# Designing a helical minibinder for a LAGLIDADG endonuclease

A site that mixes nonpolar and charged side chains poses a chemical problem: a binder must cover the oily surface without stranding polar groups away from water. The target here, a LAGLIDADG endonuclease from leotiomyceta (possibly a single domain of it), presented such a mixture across its helices, strands and loops.

Target sequence: MAGFVTGEGCFFVKTSKSKTHKLGISVTLNFIIVQNIRDAFLMESFVDFIGCGSFSIAEKSGIARFTVSNFSKIVDVIIPIFEEYPVLGEKAKDFKDFKEVSVLIKSKAHLNSEGLNKILLIKSNMNFKREL

Starting 72-residue minibinder: MSERRRELARELYEALMERYGMSKREAGKYILLFLVAADEEALEEIRKAIEGYDDPDEVRRIIKRYLREKLQ

Folding the sequences together gives this model.
Amino acid sequence: MAGFVTGEGCFFVKTSKSKTHKLGISVTLNFIIVQNIRDAFLMESFVDFIGCGSFSIAEKSGIARFTVSNFSKIVDVIIPIFEEYPVLGEKAKDFKDFKEVSVLIKSKAHLNSEGLNKILLIKSNMNFKREL
Amino acid sequence: MSERRRELARELYEALMERYGMSKREAGKYILLFLVAADEEALEEIRKAIEGYDDPDEVRRIIKRYLREKLQ
Repeated sequence: MAGFVTGEGCFFVKTSKSKTHKLGISVTLNFIIVQNIRDAFLMESFVDFIGCGSFSIAEKSGIARFTVSNFSKIVDVIIPIFEEYPVLGEKAKDFKDFKEVSVLIKSKAHLNSEGLNKILLIKSNMNFKREL
Repeated sequence: MSERRRELARELYEALMERYGMSKREAGKYILLFLVAADEEALEEIRKAIEGYDDPDEVRRIIKRYLREKLQ
């Protein structure tokens, strides 16, 4: 079954320093698809299907990036899609972690130090090359 | 994503719309799923599998079978 699942982008837990949060850290969930800039025309279809999403171009690197970061769309649209059409391998582990963080955010657990620390631990164990 | 894989995804997108009459929304759904879940070899197999069919409903069944079989 080698070679069945290879994709670009996917499921990310993003954290940022924030002066407006009591704990100093904001947390968001992102679903990201990276495309070559020549294939940017696909983004309209992704927006039609998903009902939301933003699109950015990095001309120097030749990359187009489709992003969904709205929390209600992550929970109500993105997660159900990949529960119906599961991914395999390392992305499956990332999706499981992504869902766990979504539950913590939905319950507002991320607004206290115990819940935030749990999210940070989950993020640290996710196997994205960007974490190296 | 390899250049070849992106080219296959683009070709499939266009074929789904132009040859099989799928809406932009439906074609976009399948391409998004393929970009997340399918490698170059899988995209080639899907392309070859649907080429012999004129009926869009048969093409939908083939695509869903490929996506579903990744669960086993």

All structures and outcomes were computed by structure prediction, and binding was never measured. Each variant was made from, and compared with, the current lead, meaning the best design up to that point.

## The contact faces of helices 1, 2 and 4

The first variant changed binder tyrosine 13 to phenylalanine, arginine 25 to tyrosine, lysine 29 to phenylalanine and isoleucine 31 to leucine. Tyr13 had touched target Phe41, Leu42 and Ser45, hydrogen-bonding to the serine. Arg25 had lain against target Asp48 and Phe49, Lys29 against Phe49, and Ile31 against Phe46. The variant roughly kept its predicted affinity and was not adopted. Binder Phe13 and Leu31 met target Leu42, Tyr25 met Phe49, and Phe29 reached Ile81 and Tyr85. Gains and losses may have cancelled, but the changes could not be judged separately.

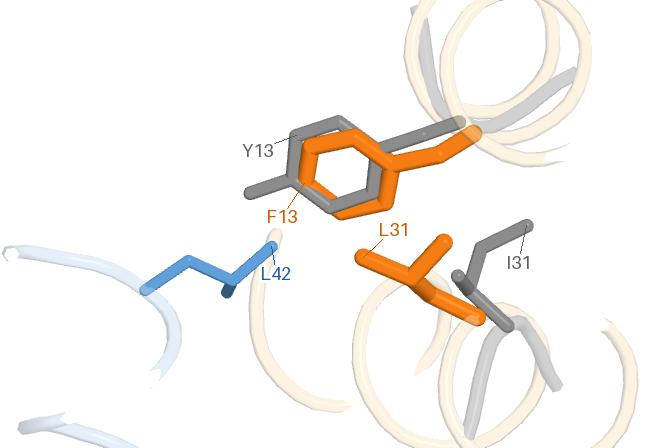
Tyrosine 13 to phenylalanine and isoleucine 31 to leucine beside target Leu42, with old side chains gray, new ones orange and target residues blue. The close-ups each come from a single predicted structure, whose polar contacts are dashed; the description keeps to bonds found in a majority of the models.

Binder leucine 35, which rested on target Phe46, was changed to asparagine. This was predicted to hinder binding. No reliable bound arrangement emerged; a polar amide was presumably a poor substitute for hydrocarbon against the aromatic ring.

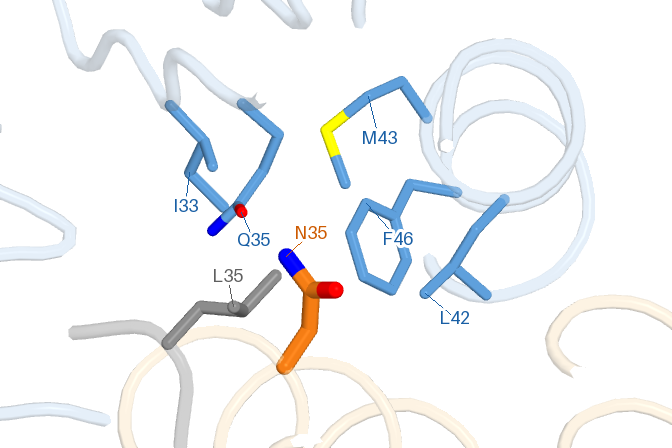
Leucine 35 to asparagine near target Ile33, Gln35, Leu42 and Phe46.

Binder lysine 24 lay against target Glu44 and Ser45, with a salt bridge to the former and a backbone hydrogen bond to the latter. When it was changed to leucine, predicted binding went down. The binder could not be placed with confidence, plausibly because leucine offered the glutamate no positive charge.

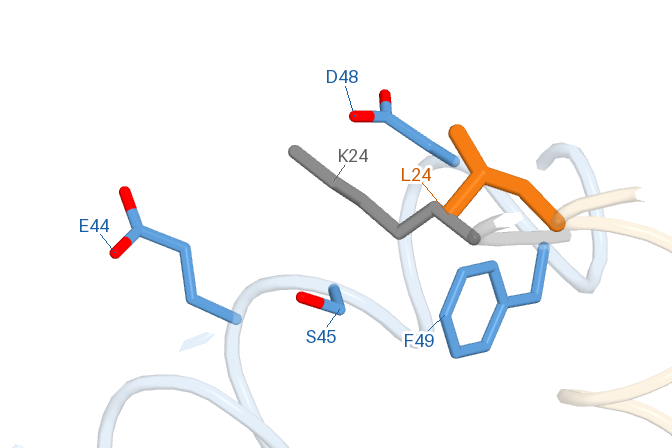
Lysine 24 to leucine near target Glu44, Ser45, Asp48 and Phe49.

In helix 4, binder leucine 67, which touched target Tyr85, was changed to lysine. Computed affinity decreased sharply relative to the current lead. The resulting complex was uncertain, but a charged group probably suited this nonpolar contact badly.

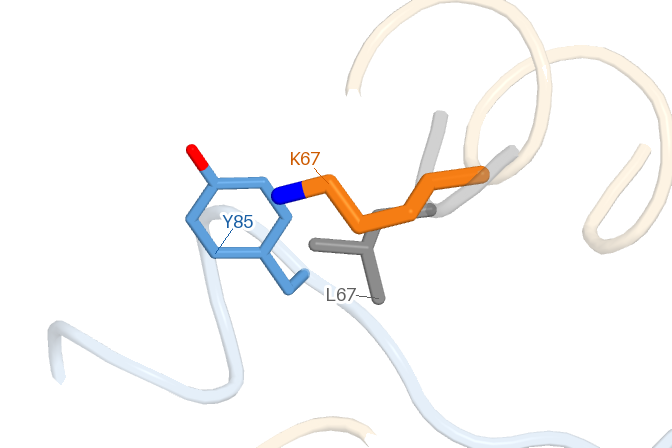
Leucine 67 to lysine beside target Tyr85.

## The amino terminus and helix 2

Binder methionine 1, which made a backbone hydrogen bond to target Glu8, was changed to isoleucine. The prediction marked this as probably neutral, and it was not retained. Ile1 had no persistent target contact, suggesting that the terminal hydrogen bond contributed little.

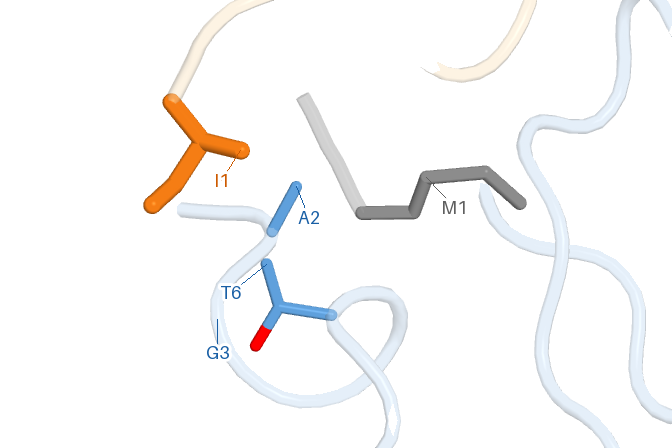
Methionine 1 to isoleucine near target Ala2, Gly3 and Thr6.

Binder lysine 24, the salt-bridge partner of target Glu44, was next changed to glutamate. This variant lost predicted affinity. Its placement was unreliable, and repulsion from the acidic target residues Glu44 and Asp48 was a plausible cause.

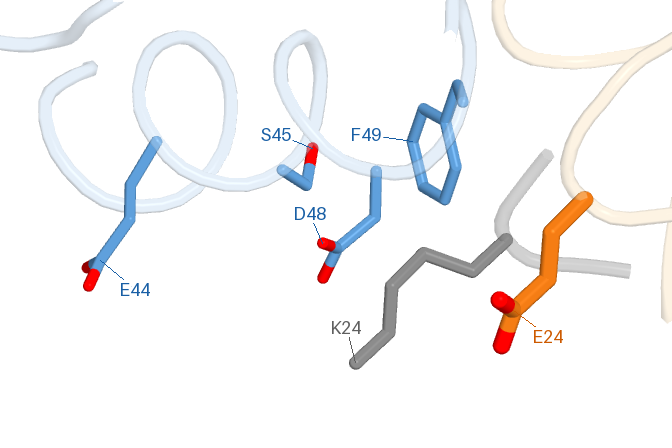
Lysine 24 to glutamate near target Glu44, Ser45, Asp48 and Phe49.

Binder glutamate 3, which formed a salt bridge with target Arg38, was changed to aspartate. For modelled binding the change was about neutral, and the current lead stood. The shorter acid made no lasting target contact, so this salt bridge appeared dispensable.

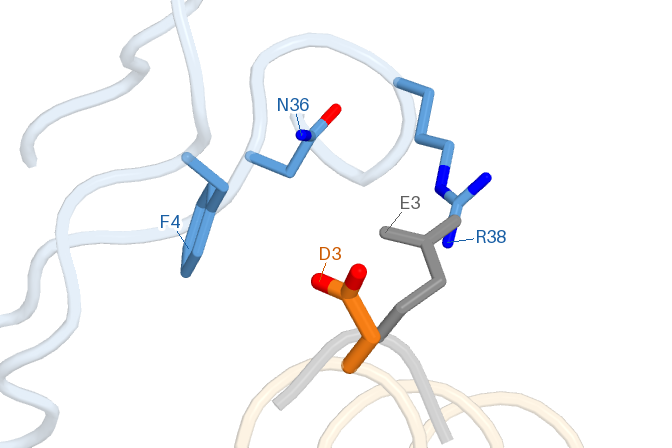
Glutamate 3 to aspartate near target Phe4, Asn36 and Arg38.

Binder valine 36, nestled against target Cys10, Phe31 and Phe82, was changed to alanine. Predicted binding fell. No dependable pose was obtained; a lone methyl group probably left this hydrophobic recess underfilled.

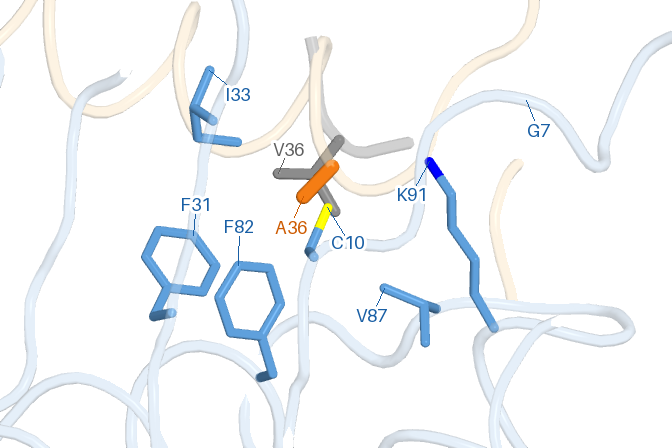
Valine 36 to alanine among target Cys10, Phe31, Ile33 and Phe82.

Another variant changed binder lysine 24 to tyrosine, again at the contact with target Glu44 and Ser45. Expected affinity decreased relative to the current lead, and the binding geometry was unresolved. Aliphatic, acidic and aromatic replacements had now all fared worse, pointing to the positive charge as the useful feature.

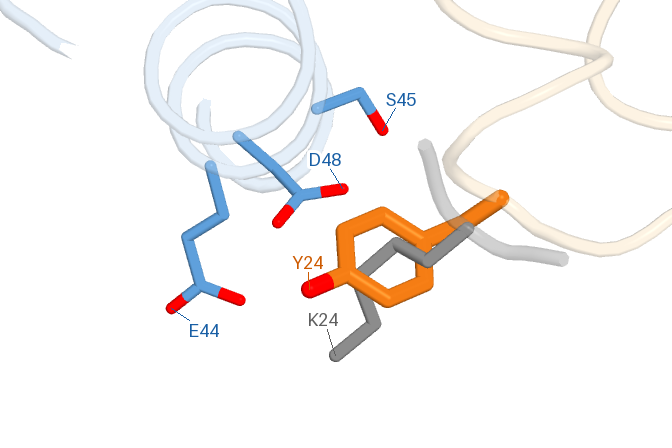
Lysine 24 to tyrosine near target Glu44, Ser45 and Asp48.

## Helix 2 along the target's aromatic surface

Binder alanine 37, which had no steady partner on the target, was changed to isoleucine. The prediction indicated a probably better binder, and it became the current lead. Ile37 reached target Phe82, Tyr85 and Val87, apparently covering nonpolar surface that lay beyond the reach of alanine.

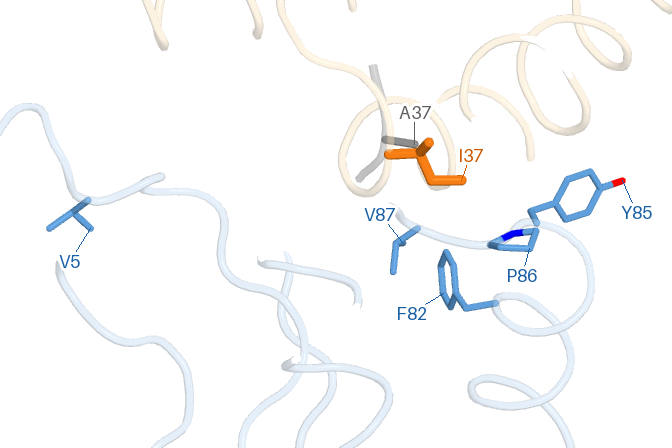
Alanine 37 to isoleucine near target Phe82, Tyr85, Pro86 and Val87.

In this lead, binder leucine 35 touched target Ile33 and Phe46, and it was changed to serine. The variant suffered a large loss of predicted affinity. Ser35 only grazed target Ile33, Gln35 and Phe46. Other contacts shifted too: binder Lys29 and Leu33 gained target Ile81, while binder Tyr13 lost its hydrogen bond to target Ser45. Together with the asparagine result, this suggested that position 35 needed nonpolar bulk.

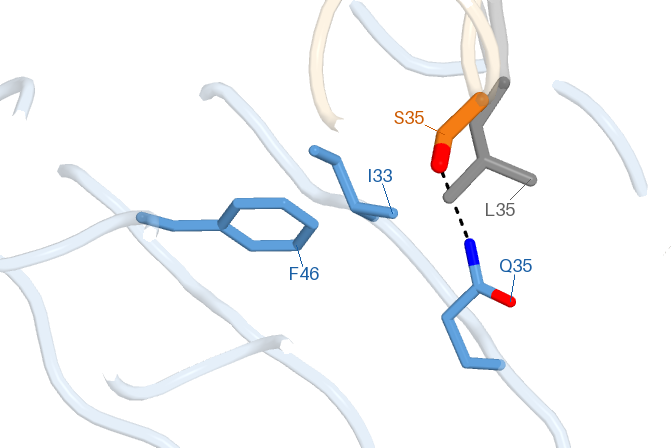
Leucine 35 to serine near target Ile33, Gln35 and Phe46.

Binder glycine 28, which just brushed target Ser45 and Phe46, was changed to asparagine. This was predicted to hinder binding severely. No trustworthy complex resulted; the binder and target helices may have approached too closely here to admit the added side chain.

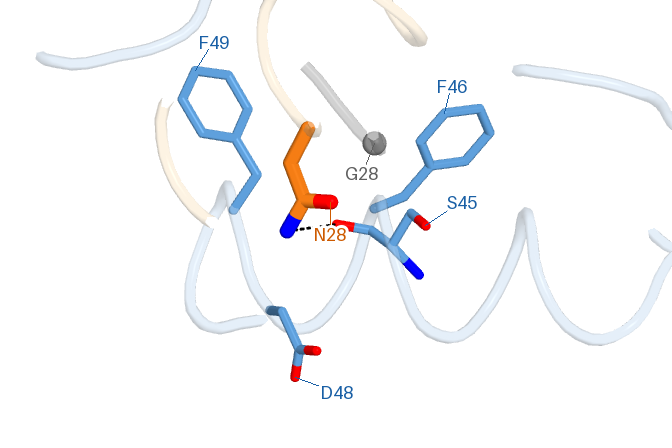
Glycine 28 to asparagine near target Ser45, Phe46, Asp48 and Phe49.

Binder arginine 25 lay across target Asp48 and Phe49 and, in this lead, hydrogen-bonded to the Asp48 backbone. On its change to phenylalanine, modelled binding went down. The ring kept both neighbors but could not donate that bond, and elsewhere binder Leu35 lost contact with target Ile33, and binder Arg68 its hydrogen bond to target Tyr85. A polar group at position 25 may have mattered, although the tyrosine tolerated earlier had come with other changes and was inconclusive.

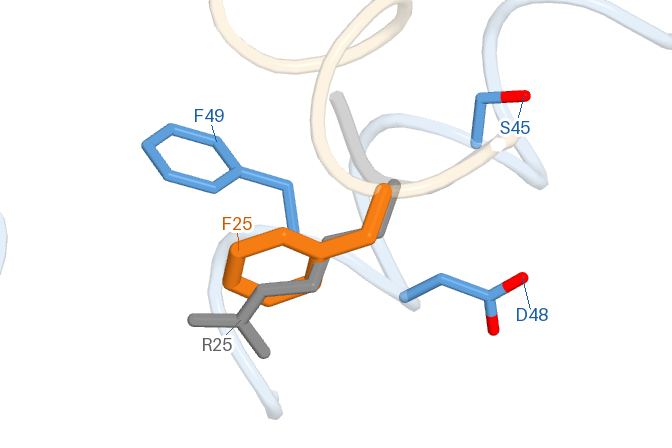
Arginine 25 to phenylalanine near target Ser45, Asp48 and Phe49.

## The flanking helices and target Tyr85

Binder lysine 64, in helix 4 and without a regular target contact, was changed to glutamate. Computed affinity increased relative to the current lead, and the change was carried forward alongside Ile37. Glu64 rested against target Tyr85 and hydrogen-bonded to it, and binder Lys29 also gained a hydrogen bond to that tyrosine. The carboxylate probably suited the tyrosine hydroxyl, a group that can both donate and accept.

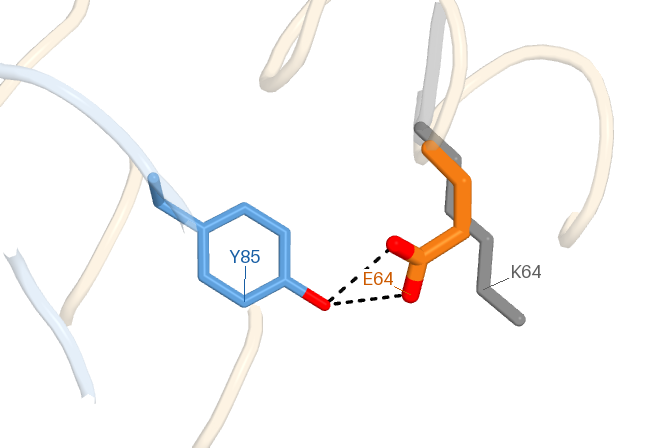
Lysine 64 to glutamate beside target Tyr85.

Binder leucine 67, still against target Tyr85, was changed to glutamate. By prediction, this was probably a far worse binder, and its position on the target was undetermined. Since both charges had fared badly here, the likely cause was lost hydrophobic packing, whether against the tyrosine or within the binder itself.

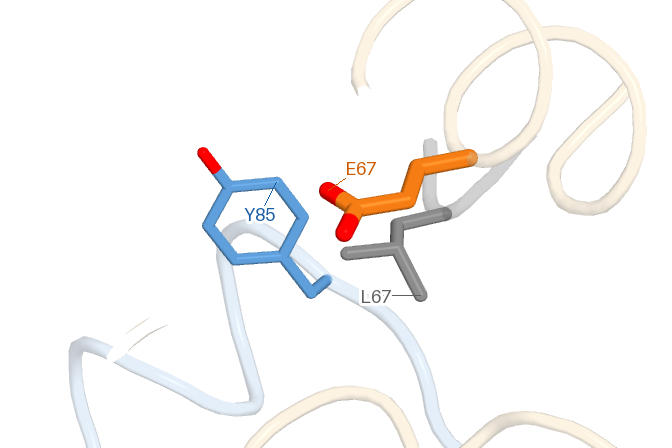
Leucine 67 to glutamate beside target Tyr85.

A combined variant changed binder leucine 12 to isoleucine, glutamate 14 to phenylalanine, aspartate 39 to proline and arginine 68 to lysine. Of these, only Arg68 had consistently touched the target, with a salt bridge to Glu84 and a hydrogen bond to Tyr85. The variant gained predicted affinity and became the current lead. Binder Phe14 met target Phe41, while Lys68 kept both neighbors and the salt bridge but not the hydrogen bond. Binder Ile12 and Pro39 made no steady contact, and Ile31 parted from target Phe46. The new aromatic pairing may have helped, but no single change could be credited.

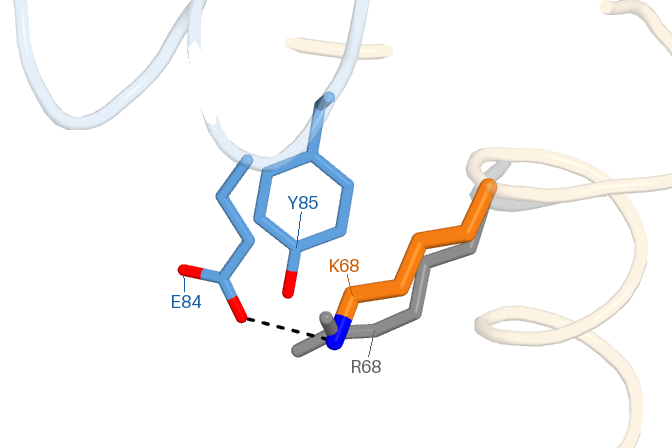
Arginine 68 to lysine beside target Glu84 and Tyr85.

## The assembled interface

That variant was the best overall, with a confidently modelled interface and far better predicted binding than the starting design. It carried the new residues Ile12, Phe14, Ile37, Pro39, Glu64 and Lys68.

Final sequence: MSERRRELAREIYFALMERYGMSKREAGKYILLFLVIAPEEALEEIRKAIEGYDDPDEVRRIIERYLKEKLQ

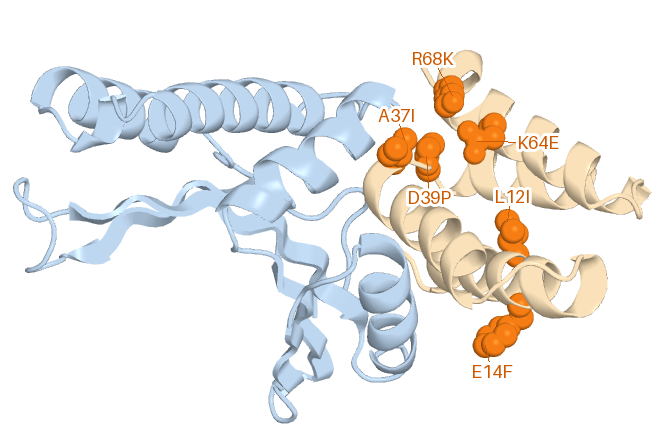
The whole final complex, with the target pale blue, the binder pale orange and side chains that differ from the start as orange spheres.

The predictions favored a binder whose helix 2 laid nonpolar side chains over the target's aromatic surface: Leu35 on target Phe46, Val36 among Cys10, Phe31 and Phe82, and Ile37 against Phe82 and Tyr85. Binder Leu32 and Leu33 shared this face but were never varied. Around it, they favored glycine at binder position 28, lysine at 24 opposite target Glu44, and arginine over phenylalanine at 25. Target Tyr85 was best served by leucine at binder position 67 and a hydrogen-bond acceptor at 64.

They disfavored polar residues at binder position 35, a smaller side chain at 36, added bulk at 28, loss of the positive charge at 24 and either charge at 67. Conservative changes at the amino terminus made little predicted difference.